Designing a minibinder against a PadR family regulator

A tyrosine on a helix of the target, a PadR family transcriptional regulator from Bacillota, offers a binder both a ring to lean on and a hydroxyl to hydrogen bond with. Around it lie more tyrosines, charged side chains and a proline-bearing strand.

Target sequence: MNTQLKKGILELCVLSVISKHDSYGYEIIDQIKDKIPMSEGTIYPMLRRLKNDKYLEDYTEQSESGPSRKYYKITDEGKKYLHSQLEDYKKLVESVKVLLEEGF

Starting binder, 88 residues: SEAEELIDEVQYLQDEAAFLAYKKGNRRARRALRRFVRAVLGPGAADGEDDSDLDYQAVLAQPAKEPRKVRRAARTFRRDLREAEAAQ

All structures and binding changes here are computed predictions, not experimental observations.

That tyrosine is the target's Y44, met by D8, Q11, Y12 and D15 on the binder's first helix. The same helix reaches target R48 near one end and target Y26 and P67 toward the other, while the third helix lies against the target's strands. Edits always refer to binder residues, and each variant is built on and compared with the incumbent, the best design so far.

Y12→F + D15→M scores far below the starting design. Binder Y12 sits among target Y26, I29, E40 and Y44, and binder D15 hydrogen bonds to Y44. The edits remove a hydroxyl and a carboxylate, so lost polar chemistry is a plausible cause, but the variant cannot be placed reliably on the target.

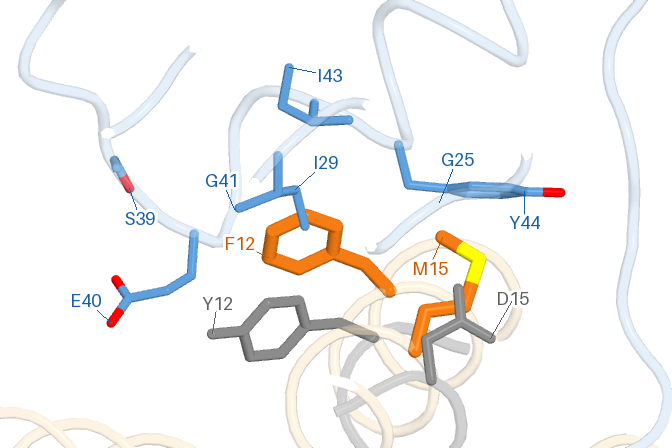
Y12→F + D15→M near target I29, E40 and Y44, with old side chains gray, new ones orange and target residues blue. Only one of the repeated predictions is pictured each time, with dashes for its possible hydrogen bonds; a bond that most other predictions lack is treated as absent in the text.

With Y12→I + E16→V, predicted affinity is lower. The ring at position 12 and the glutamate against target Y26 give way to shorter, beta-branched side chains. These may fill the space poorly, though there is no dependable bound structure to check.

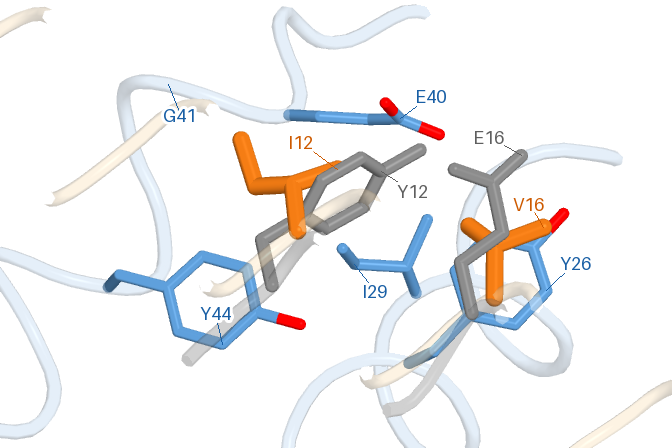
Y12→I + E16→V near target Y26, I29, E40 and Y44.

Y12→D + A18→L is predicted to be very harmful. Aspartate puts a negative charge where a ring touched target E40, and leucine enlarges a side chain facing target P67 and R69. The binding geometry becomes uncertain, and the two effects cannot be separated.

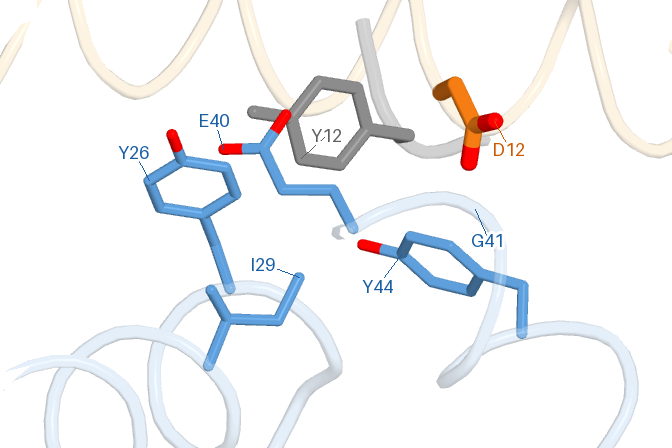
Y12→D near target Y26, I29, E40 and Y44.

F19→H scores about level with the incumbent and is not kept. On the first helix, phenylalanine touches target Y26 and D30, whereas histidine retains only Y26. Some binder contacts with target S65 and P67 also lapse. A flat ring against Y26 may be enough here.

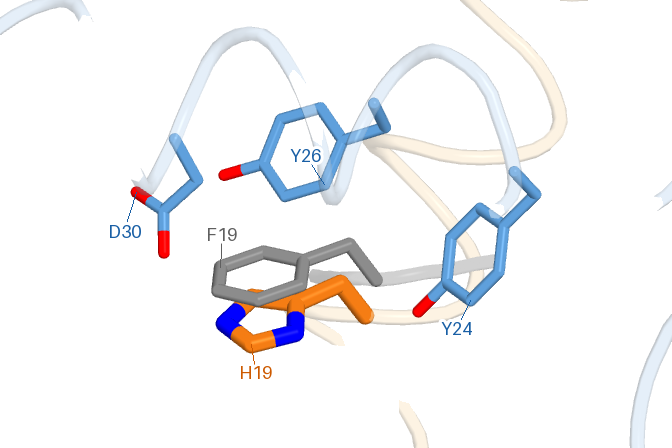
F19→H beside target Y24, Y26 and D30.

Predicted affinity is much lower for D15→A + S52→T, which has no trustworthy placement. Binder S52 lies in a loop without lasting target contact, while binder D15 touches target Y24 and bonds to Y44. Alanine cannot make that hydrogen bond, so it is the likelier cause, though it is not tested alone.

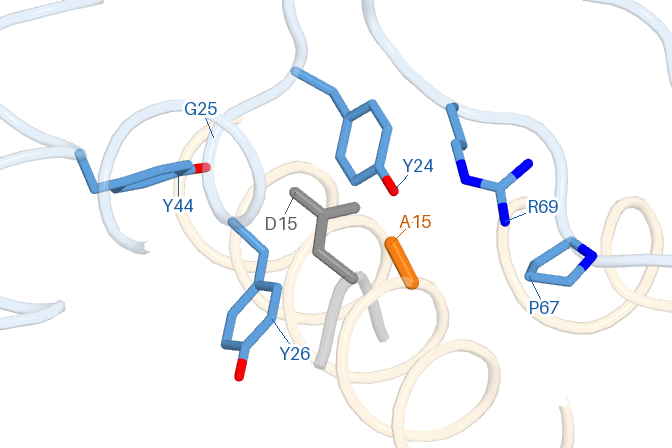
D15→A among target Y24, Y26, Y44 and R69.

I7→E scores above the incumbent and is carried forward. Neither side chain at this first-helix position holds a stable target contact, and binder L33 loses touch with target P67, so the contacts do not explain the gain. Added negative charge might suit the target's nearby basic residues.

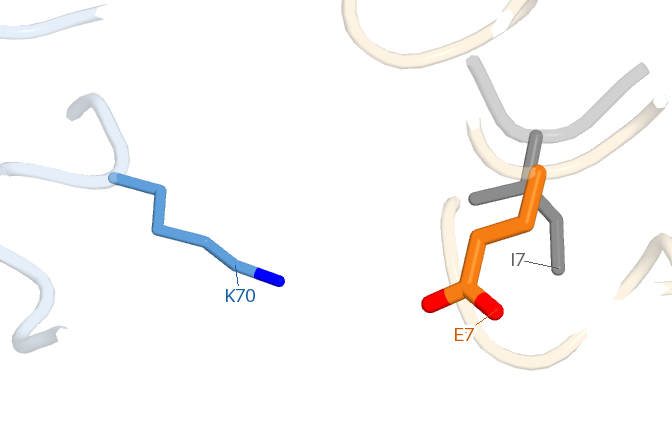
I7→E with target K70.

D8→W + Y12→V scores far below the new incumbent. Binder D8 rests on target Y44 and forms a salt bridge with R48, which tryptophan cannot do, and valine removes the broad ring at position 12. Either loss could explain why no convincing complex emerges.

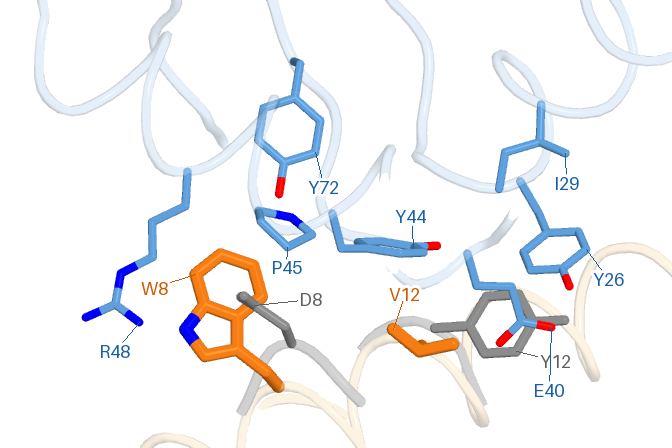
D8→W + Y12→V near target Y26, E40, Y44 and R48.

A18→M + Y22→F is predicted to be helpful, and both edits join the incumbent. These first-helix positions keep their partners: target P67 and R69 for 18, and target S65, G66 and P67 for 22. Methionine adds nonpolar surface and phenylalanine sheds a hydroxyl, which may make a better cover for the proline ring. The credit belongs to the pair.

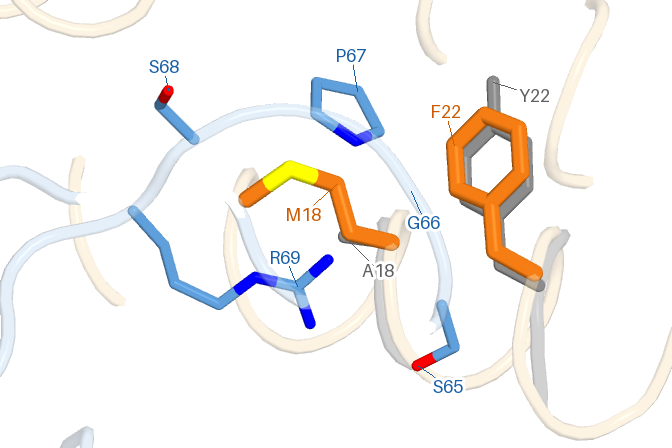
A18→M + Y22→F against target S65, G66, P67 and R69.

For Q11→W, predicted affinity is much lower. Glutamine lies on target Y44 and hydrogen bonds to target Y72. Tryptophan keeps Y44 and reaches target K70 but gives up that bond, and binder E4 loses its salt bridge to target R48. The bulky ring seems to disturb how the helix sits.

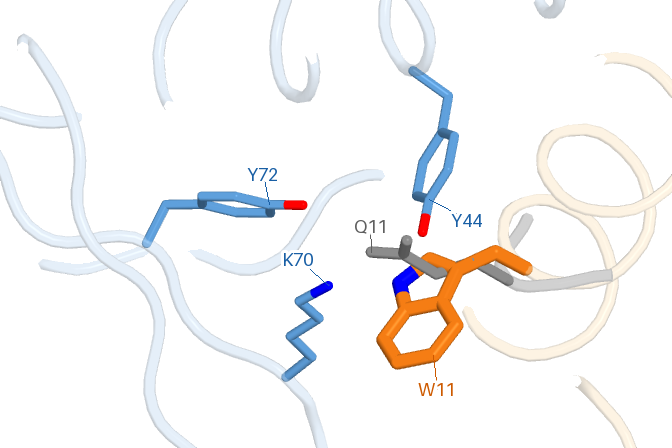
Q11→W among target Y44, K70 and Y72.

D8→W + D15→L is predicted to be strongly harmful. Both aspartates flanking target Y44 become hydrophobic, leaving nothing to make their salt bridge to target R48 or their hydrogen bond to Y44. The variant has no settled position, which suggests that nonpolar bulk cannot replace these polar links.

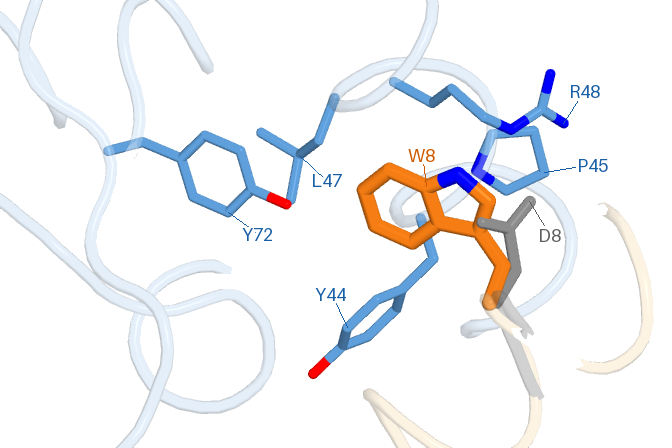
D8→W near target Y44, R48 and Y72, with the variant laid onto the earlier design's pose.

L54→K + Y56→M scores far below the incumbent. Binder loop residue 54 leaves target P67, and third-helix residue 56 trades target S68, R69 and K70 for P67 alone. Binder D53 gains hydrogen bonds to S68, but those from binder Q11 and Q57 to target Y72 and T60 vanish. This edge of the interface appears to rearrange unfavorably.

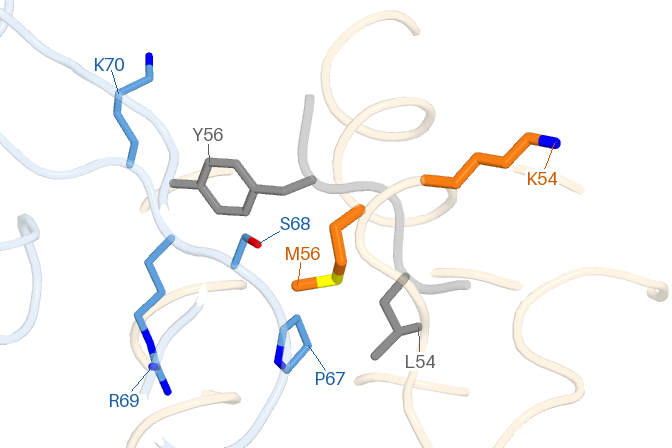
L54→K + Y56→M along target P67, S68, R69 and K70.

Q57→G lowers predicted affinity. This third-helix glutamine touches and hydrogen bonds to target T60, and glycine has no side chain to do either. Its flexibility may also loosen the helix.

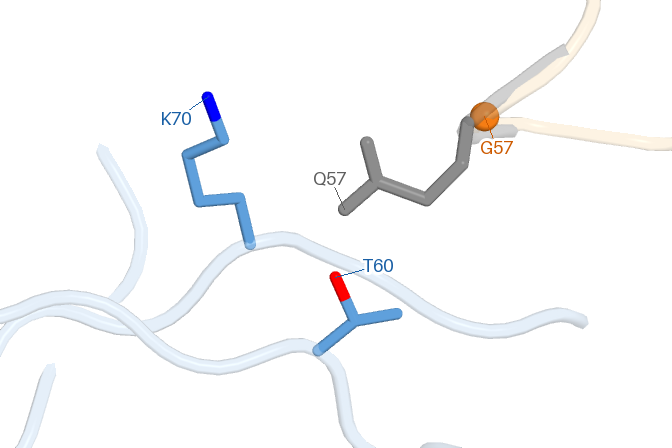
Q57→G near target T60 and K70.

Y12→D on its own is predicted to be very harmful, and no reliable bound arrangement is found. The aspartate is therefore damaging even without the earlier A18→L. It probably leaves the patch of target Y26, I29 and Y44 uncovered while repelling target E40.

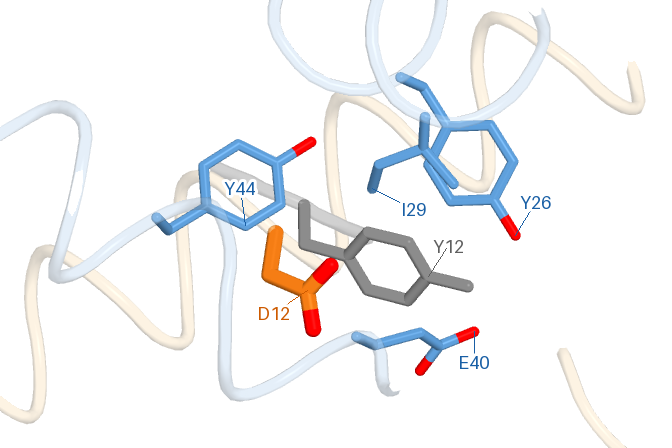
Y12→D facing target Y26, I29, E40 and Y44.

V37→Y + D55→N scores below the incumbent. Neither original residue consistently meets the target. The new second-helix tyrosine only grazes target P67, the loop asparagine makes no lasting contact, and binder L33 and D51 pick up target P67 and G66, respectively. These added contacts leave the decline unexplained.

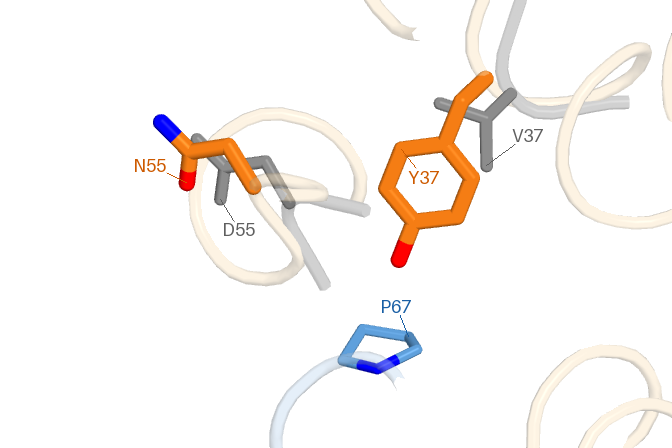
V37→Y + D55→N with target P67.

Predicted affinity is far lower with E16→D. Aspartate keeps the charge and still touches target Y26, but neighboring binder D15 loses target Y24. That is little change for so large an effect. The shorter side chain may hold its charge in a worse place, and aspartate favors helices less than glutamate does.

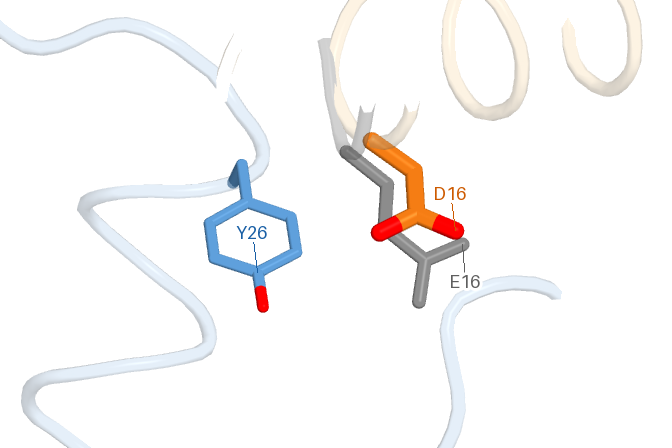
E16→D beside target Y26.

Q11→I + L54→I scores far below the incumbent. Position 54 stays on target P67, while isoleucine 11, like tryptophan before it, touches target Y44 and K70 without bonding to Y72. New polar links to target R48 and G25 do not compensate, and binder Q57 loses its packing against target T60. Both variants at position 11 point to the Y72 bond, though this one includes a second edit.

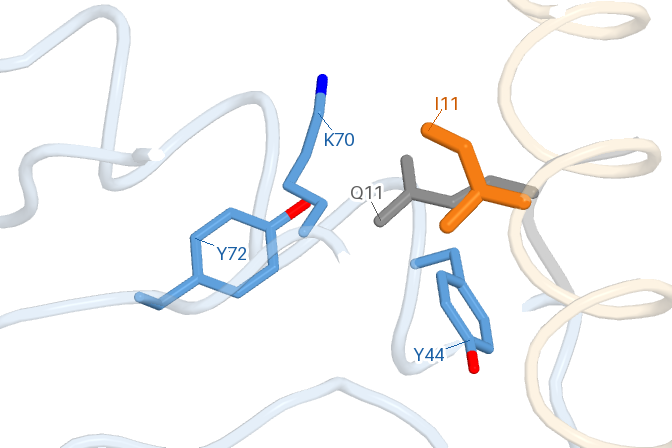
Q11→I among target Y44, K70 and Y72.

F19→R is predicted to be severely harmful. Arginine might be expected to pair with target D30, yet it loses that contact and keeps only Y26. Binder Y12 also slips off target Y26 and I29, and binder D15 off Y24. Since histidine is tolerated, a compact ring here probably helps seat the neighboring residues.

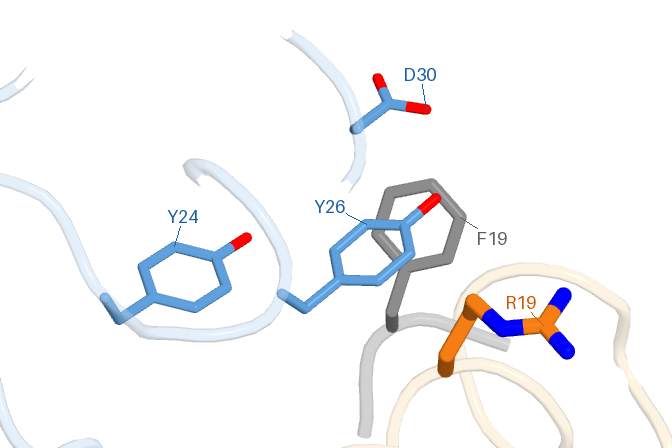
F19→R beside target Y24, Y26 and D30.

E16→K scores far above the incumbent and replaces it. Lysine still lies against target Y26 and now forms a salt bridge with target E40, taking over from binder R78. Binder Y12 gains a hydrogen bond to E40, while target R48 gains a salt bridge from binder E7 and a backbone hydrogen bond from binder E4. Reversing the charge likely turns repulsion into attraction, which aspartate at this position could not do.

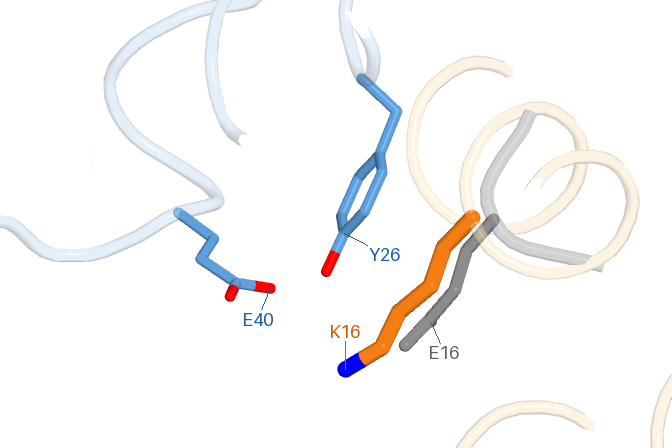
E16→K with target Y26 and E40.

The best design overall carries I7→E + E16→K + A18→M + Y22→F. Its predicted affinity is far higher than that of the start, and its interface is modelled with confidence.

Final sequence: SEAEELEDEVQYLQDKAMFLAFKKGNRRARRALRRFVRAVLGPGAADGEDDSDLDYQAVLAQPAKEPRKVRRAARTFRRDLREAEAAQ

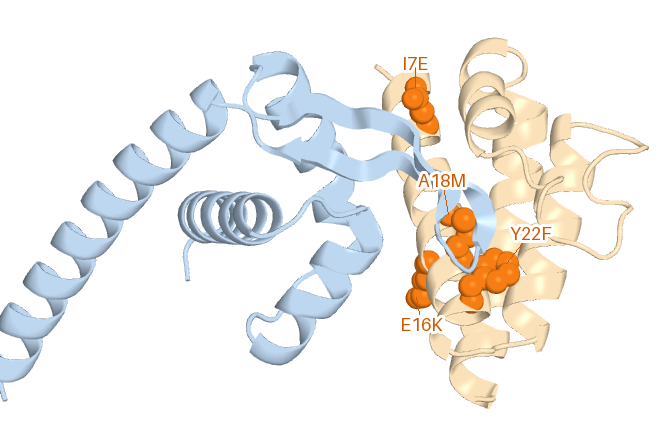
The whole final complex, with the target pale blue, the binder pale orange and side chains that differ from the start as orange spheres.

Against this target, the predictions favor a first helix whose charges complement the surface: lysine at binder position 16 for target E40, and acidic residues at 4, 7 and 8 for target R48. Around target Y44 they favor tyrosine at 12 and the hydrogen bonding of binder Q11 and D15, although positions 8 and 15 change only in paired edits. Position 19 suits a ring against target Y26, and methionine at 18 together with phenylalanine at 22 suits target P67. Binder L54, Y56 and Q57 complete the interface along the target's strands.

The changes to avoid, by the same predictions, are shrinking the ring at 12, placing an acid at 12 or 16, putting arginine at 19, removing the side chain at 57, and trading the polar residues around target Y44 for hydrophobic ones.